# Nanobody substitutions against an Atu4866 domain-containing protein

The target was an Atu4866 domain-containing protein from Actinoplanes.

Target sequence: MRFHRHVDTTDLDAAGVPVGPWLSADGTVRLDIKTDGTYVGKVLGRKRPARGTYHLEDGVLTLDDDSGLHTPVTVRGDALEMAGHRLGRVAL

Starting nanobody (VHH), numbered sequentially along the chain: QVQLVESGGGLVQPGGSLRLSCVDSRSSFSDVTRNWYRQAPGKERELVAALFTSGLTYYADSVKGRFTISRDNAKNTVYLQMRDLKPEDTAVYYCNLFYFDDDEEDPWGQGTQVTVSS

Modelled complex:
């Protein structure tokens, strides 16, 4: 059984945050940006996801990992660029 | 350790259909993406379809409109329904679980061959 849960087709967060799940074309990098100010990131084959909060300042999204690592994310239309990866929005 | 068993591959003529199955021998888990990959000889493995826990789906452009991923939770089985098969779909198809839970391995099946040929 499939439930097609539509959350946001236009990314309507008032702050311009690119909420929702994002996936690299080869499926090995997934980033879930949540409306509560947190994120989860995972690389296929690694046992532990990266977790933390994020902030948006001057148009730059920064992921603040619980370990203290800070990762800039560039939003380019319907794509994100992060740590050398290009991620597409997971949509219908 | 999680064991994945694929089945349903075979030889089919162009325009035909097949349904692949992947049985997870362990109980269901919370947040996992269920994936089908394929690899043709001499090519890189590519993601074909994904089913998120939320019910969202992803399809590669090359299969969009022809392939459908689904799951039967009672049987712990994920399916890939393939329609309008083309010679370009010839590959070994692999089932994969991509966990967001801590300390989980991302298991792969051994693969099932799909051959589309006259």
């Amino acid at each position: 059984m499939r439930f097609h849960r539509h959350v946001d087709t236009t990314d309507l967060d008032a702050a311009g945050v690119p909420v929702g799940p994002w996936l690299s074309a080869d499926g090995t990098v997934r980033l879930d940006i949540k409306t509560d100010g947190t994120y989860v990131g995972k690389v296929l084959g690694r046992k532990r996801p990266a977790r933390g909060t994020y902030h948006l300042e001057d148009g730059v999204l920064t992921l603040d990992d619980d370990s203290g690592l800070h990762t800039p994310v560039t939003v380019r239309g319907d794509a994100l660029e992060m740590a050398g990866h290009r991620l597409g929005r997971v949509a219908l | 350790q999680v064991q994945l068993v694929e089945s349903g591959g075979g030889l089919v003529q162009p325009g035909g259909s097949l349904r692949l199955s992947c049985v997870d021998s362990r109980s269901s888990f919370s947040d996992v993406t269920r994936n089908w990959y394929r690899q043709a000889p001499g090519k890189e493995r590519e993601l074909v379809a994904a089913l998120f826990t939320s019910g969202l789906t992803y399809y590669a452009d090359s299969v969009k409109g022809r392939f459908t991923i689904s799951r039967d939770n009672a049987k712990n089985t994920v399916y890939l329904q393939m329609r309008d098969l083309k010679p370009e779909d010839t590959a070994v198809y692999y089932c994969n679980l991509f966990y967001f839970d801590d300390d989980e391995e991302d298991p792969w099946g051994q693969g099932t061959q799909v051959t589309v040929s006259s």

None of these binders was made or assayed, so all structures and binding effects are predictions.

## CDR2 and the Lys42 contact of CDR3

Round 1 introduced p.Gly55Trp into the starting design, and predicted binding was much weaker. Binder Gly55, in CDR2, had made no consistent contact with the target, and the tryptophan variant could not be placed reliably. Glycine permits backbone turns that other residues adopt poorly, so the substitution may have distorted the loop or added more bulk than the site could hold.

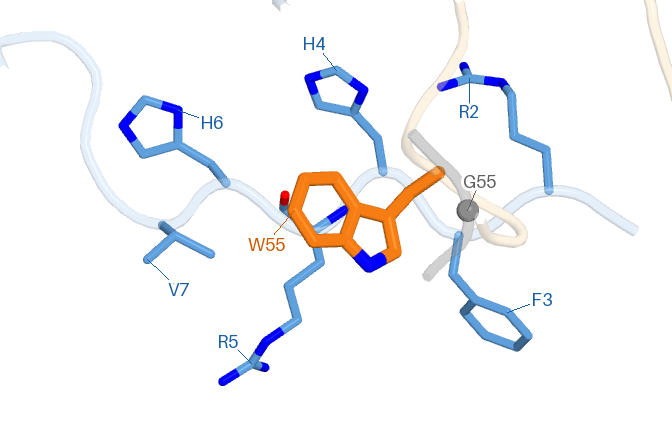
The p.Gly55Trp variant laid onto the earlier pose near target Arg2 to Val7, with the old side chain in gray, the new one in orange and target residues in blue. Each close-up shows one of several predicted models, with close polar atoms joined by dashes; some don't hold up in repeat predictions, and the text doesn't count them.

In round 2, p.Tyr99Trp had a large negative predicted effect. Binder Tyr99, in CDR3, had formed a backbone hydrogen bond to target Lys42, whereas no dependable pose emerged with tryptophan. Tryptophan has the same backbone groups, which suggested an indirect cause, perhaps the larger ring disturbing the shape of CDR3.

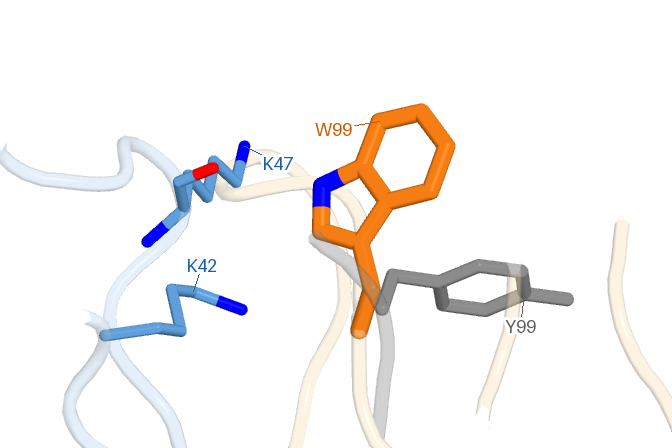
The p.Tyr99Trp variant laid onto the earlier pose, with target Lys42 and Lys47.

Round 3 combined p.Tyr58Phe/p.Tyr99Thr and left predicted binding about the same. In CDR2, Phe58 lay against target Leu23 as the tyrosine had, and Thr99 kept the backbone hydrogen bond to target Lys42. Elsewhere, binder Leu47 gained contact with target Gly27, and binder Thr57 formed a main-chain hydrogen bond with target Ala91. Neither the hydroxyl at 58 nor the ring at 99 appeared essential, although opposing effects could have cancelled. The starting design remained the current lead.

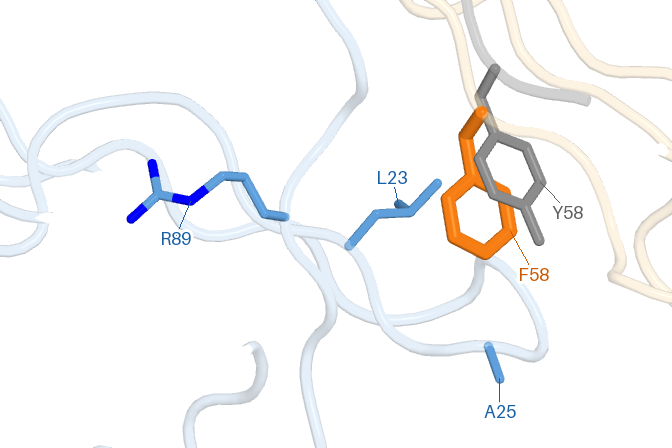
The p.Tyr58Phe substitution, with target Leu23, Ala25 and Arg89.

## The surface around target Arg30 and Lys42

With p.Asp31Tyr/p.Phe52Tyr in round 4, predicted binding became far weaker. Binder Asp31, in CDR1, had only grazed target Arg30, while Phe52, in CDR2, had rested on target Pro21, Arg30 and Val90. The variant had no reliable position on the target. One substitution removed a negative charge near an arginine, and the other brought a hydroxyl to a largely nonpolar patch. Either could have been responsible.

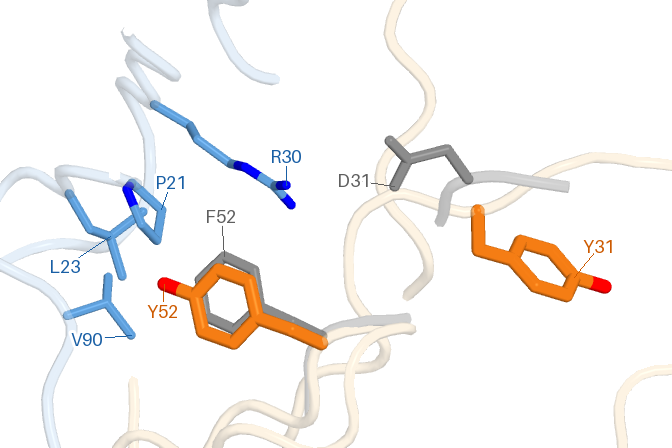
The p.Asp31Tyr/p.Phe52Tyr variant laid onto the earlier pose, with target Pro21, Leu23, Arg30 and Val90.

Round 5 paired p.Phe98Met/p.Glu105Asn, both in CDR3, and the predicted effect was positive. Binder Phe98 had contacted target Arg30, Lys42, Val43 and Leu44, and methionine kept all of these except Val43. Position 105 only brushed target Lys47, before and after. The salt bridge from binder Asp102 to target Arg51 was lost, as was the main-chain hydrogen bond from binder Asp103 to target Lys47.

The contacts therefore did not explain the gain. A flexible methionine may have fitted among the long target side chains better than a rigid ring, but neither substitution was tried alone. Both were carried forward in the new current lead.

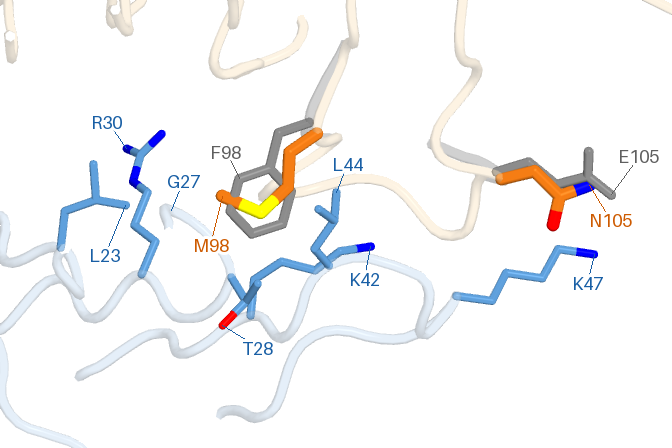
The p.Phe98Met/p.Glu105Asn substitutions, with target Leu23, Gly27, Thr28, Arg30, Lys42, Leu44 and Lys47.

The predicted effect of p.Val32Asp, in round 6, was strongly negative. Binder Val32, in CDR1, had made only marginal contact with target Arg30, yet the aspartate variant gave no trustworthy complex. So small a contact could not readily account for the result. The valine may have supported the loop from within the nanobody, a role poorly suited to a charged group.

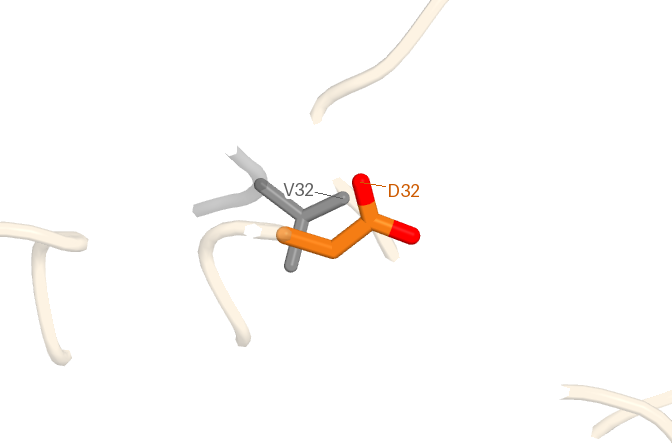
The p.Val32Asp variant laid onto the earlier pose, with no target residue near enough to be drawn.

Round 7 tested p.Phe52Ala, and predicted binding was again much weaker. In the current lead, binder Phe52 covered target Leu23, Arg30 and Val90. With alanine, the modelled pose became uncertain. A methyl group cannot span that surface, so the ring probably supplied important packing against the hydrophobic residues and the arginine side chain.

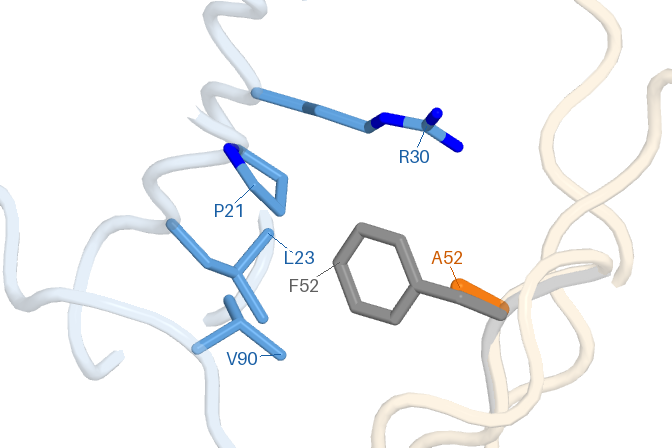
The p.Phe52Ala variant laid onto the earlier pose, with target Pro21, Leu23, Arg30 and Val90.

For p.Asp106Leu in round 8, the predicted effect was large and negative. Binder Asp106, in CDR3, had formed a salt bridge with target Lys42, touched Leu44 and hydrogen-bonded to the backbone of Gly45. The leucine variant could not be positioned with confidence. Leucine is of broadly similar shape but has no charge or side-chain hydrogen-bond acceptor, which suggested that the polar interactions were what this site required.

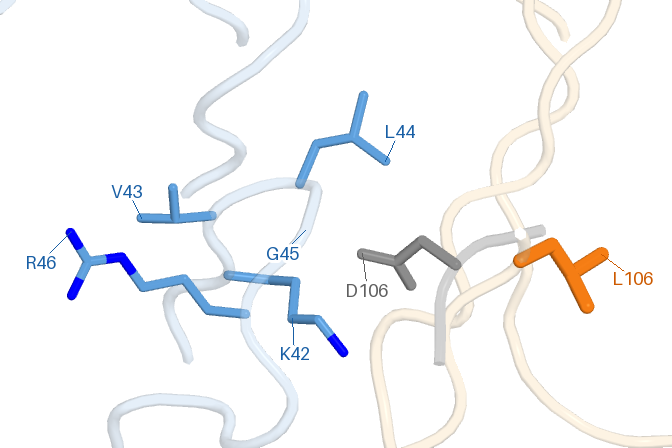
The p.Asp106Leu substitution, with target Lys42, Val43, Leu44, Gly45 and Arg46.

In round 9, p.Tyr99Asp gave weaker predicted binding. The backbone hydrogen bond to target Lys42 disappeared, and Asp99 was left in faint contact with target Lys42 and Pro49. A negative charge near the lysine thus brought no salt bridge. Aspartate is a poor former of extended strands and may have unsettled the local backbone.

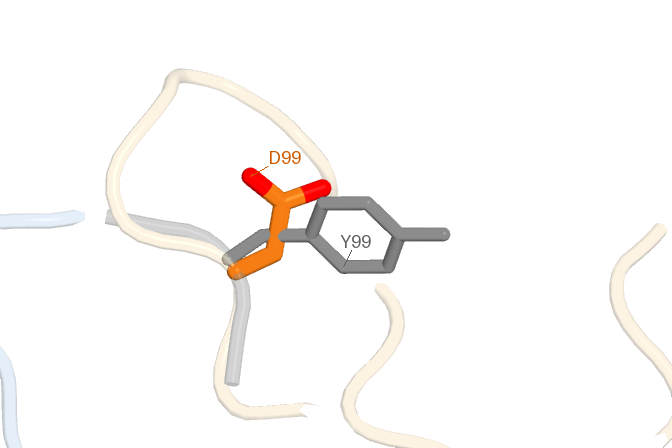
The p.Tyr99Asp substitution, with no target residue within drawing range.

In round 10, p.Tyr99Ile gave stronger predicted binding. Ile99 retained the backbone hydrogen bond to target Lys42, and the contact changes fell on nearby binder residues. Met98 gained packing against target Thr28, Phe100 recovered a backbone hydrogen bond to target Arg51, and Asp102 restored its salt bridge to that arginine. Phe100 also lost contact with target Asp32.

Isoleucine branches at its beta carbon and favors an extended backbone, so it may have held this stretch of CDR3 in better register. That reading also fitted the apparent tolerance of threonine, another beta-branched residue. The variant became the current lead.

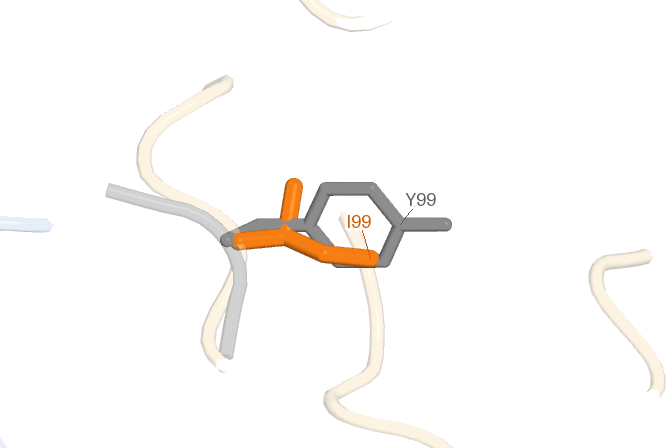
The p.Tyr99Ile substitution, with no target residue close enough to appear.

Round 11 made the CDR1 substitution p.Thr33Val, with a negative predicted effect. Binder Thr33 had hydrogen-bonded to target Arg30, whereas valine merely rested against it. The two side chains are nearly the same shape, with a methyl in place of the hydroxyl, so the loss pointed to a need for a hydrogen-bond acceptor beside the arginine.

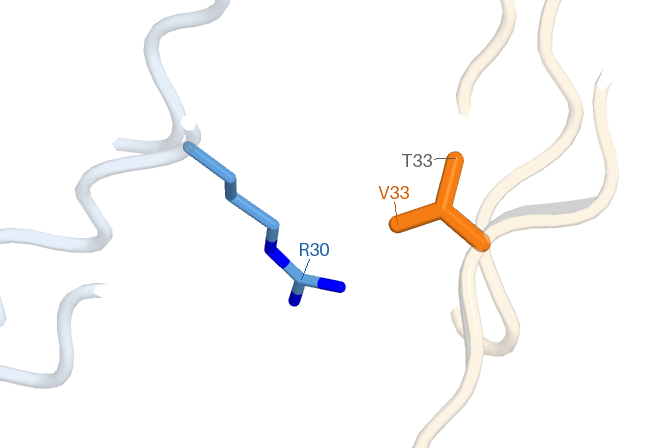
The p.Thr33Val substitution, with target Arg30.

## The acidic stretch of CDR3 and the CDR1 loop

Predicted binding was weaker with p.Asp101Glu in round 12. Binder Asp101, in CDR3, had lightly touched target Lys47, and the longer glutamate added only a glancing contact with target Pro49. Next to it, binder Phe100 lost its backbone hydrogen bond to target Arg51. Since the charge was unchanged, the extra methylene may have altered the shape of the loop.

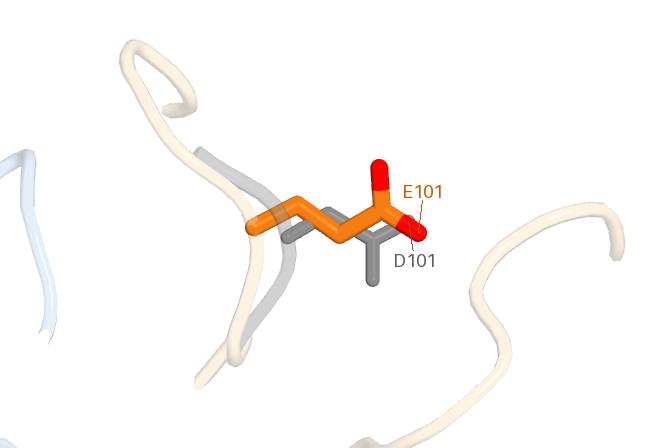
The p.Asp101Glu substitution, with no target residue near enough to be shown.

Round 13 examined p.Ile99Asn, and the predicted effect was negative. Asn99 kept the backbone hydrogen bond to target Lys42, so the contacts offered no explanation. Like aspartate, asparagine favors strands less than isoleucine does, which was consistent with position 99 acting through the conformation of CDR3.

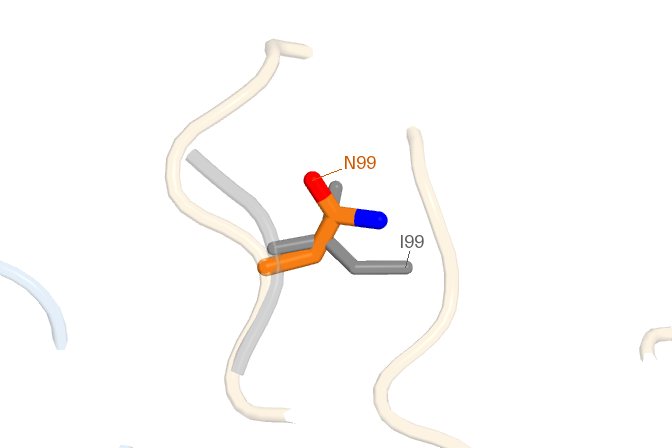
The p.Ile99Asn substitution, with no target residue close enough to be drawn.

The pair p.Asp31Gln/p.Asp103Glu, in round 14, led to weaker predicted binding. In the current lead, binder Asp31 formed a salt bridge with target Arg30 while lying close to the like charge of target Asp32. Glutamine replaced that arrangement with a hydrogen bond to target Asp32. In CDR3, Glu103 preserved both the main-chain hydrogen bond to target Lys47 and the salt bridge to target Arg48. The Arg30 salt bridge may have been worth more than relief of the repulsion, although a cost from the longer side chain at 103 could not be excluded.

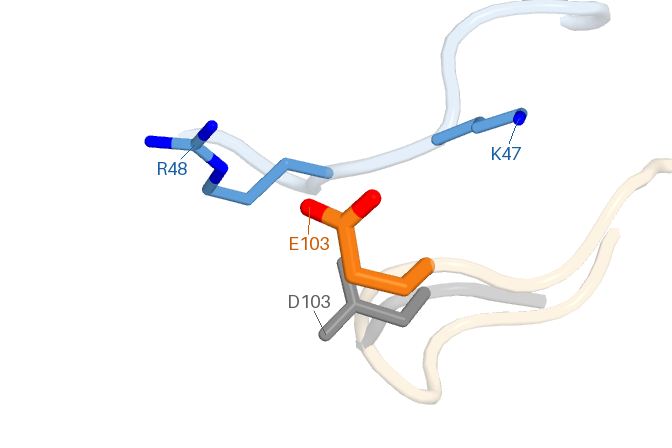
The p.Asp103Glu substitution, with target Lys47 and Arg48.

Round 15 introduced p.Thr33Asn, and predicted binding was stronger. Asparagine hydrogen-bonded to target Arg30, as threonine had. Binder Tyr37 lost its hydrogen bond to the backbone of target Gly27, and binder Met98 lost contact with Arg30, so the gain did not come from added contacts. The amide oxygen may have met the arginine with better reach or geometry than the hydroxyl, in keeping with the negative predicted effect of valine, which has no acceptor. Asn33 was carried forward in the current lead.

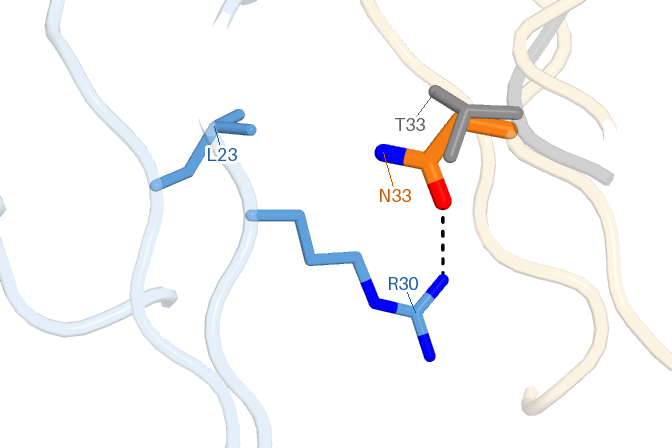
The p.Thr33Asn substitution, with target Leu23 and Arg30.

In round 16, p.Leu97Ile/p.Asp102Val had a strongly negative predicted effect. Binder Leu97, in CDR3, had been in slight contact with target Leu44. Binder Asp102 had lain against target Arg48 and formed salt bridges with Arg48 and Arg51. No reliable complex was obtained for the variant. Removing a carboxylate from beside these arginines was the likelier cause, but the substitutions were not separated.

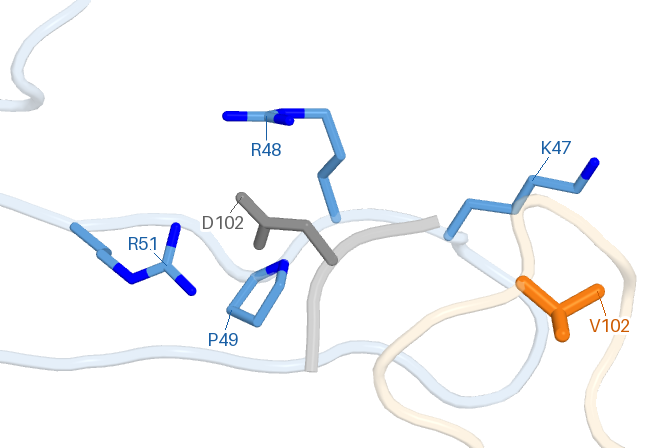
The p.Asp102Val substitution, with the variant laid onto the earlier pose beside target Lys47, Arg48, Pro49 and Arg51.

Round 17 tested p.Val32Gln, and predicted binding was far weaker. Binder Val32 had still scarcely reached target Arg30, and the glutamine variant had no well-defined pose. Because neutral glutamine behaved as aspartate had, charge alone was an unlikely explanation. Both results suggested that a compact nonpolar side chain helped to shape CDR1.

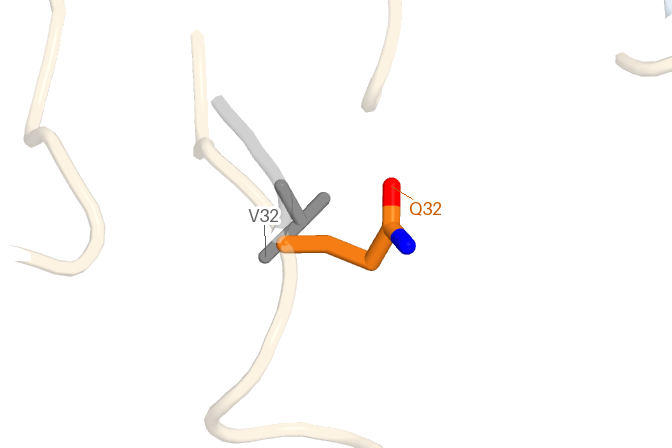
The p.Val32Gln variant laid onto the earlier pose, with no target residue within drawing range.

## The interface as a whole

The best design overall came from round 15 and carried p.Thr33Asn/p.Phe98Met/p.Tyr99Ile/p.Glu105Asn. Its predicted binding was much stronger than that of the starting design, and its interface was modelled with confidence.

Final sequence: QVQLVESGGGLVQPGGSLRLSCVDSRSSFSDVNRNWYRQAPGKERELVAALFTSGLTYYADSVKGRFTISRDNAKNTVYLQMRDLKPEDTAVYYCNLMIFDDDENDPWGQGTQVTVSS

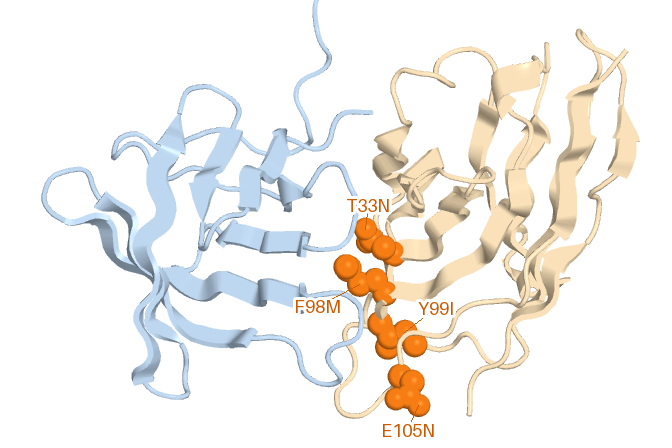
The whole final complex, with the target in pale blue, the binder in pale orange and side chains that differ from the start as orange spheres.

The predictions favored a binder that met the target's basic residues with well-placed acidic and polar groups. Binder Asp106 paired with target Lys42 and bonded to the Gly45 backbone, while binder Asp102 paired with target Arg48 and Arg51. Target Arg30 was best served by an acceptor at binder position 33, with asparagine preferred to threonine, and probably by the charge of binder Asp31. The case for Asp31 and Asp102 rested on paired substitutions and was less direct than that for Asp106 and Asn33.

Nonpolar packing was favored alongside these charges. Binder Phe52 covered target Leu23, Arg30 and Val90, and binder Met98 lay against target Thr28, Lys42 and Leu44, although its benefit was never separated from that of Asn105. Binder Leu56, Phe100 and Trp108 also packed against the target but were not varied. At binder position 99, which bonded to target Lys42 through its backbone, hydrophobic, beta-branched isoleucine fared best.

The predictions disfavored nonpolar replacements at binder positions 33 and 106, and probably 102, as well as loss of the ring at 52 and tryptophan, aspartate or asparagine at 99. They also argued against tryptophan at 55, polar residues at 32 and a longer acid at 101. Those positions hardly met the target, and keeping Gly55, Val32 and Asp101 probably preserved the loop shapes on which the contacts depended.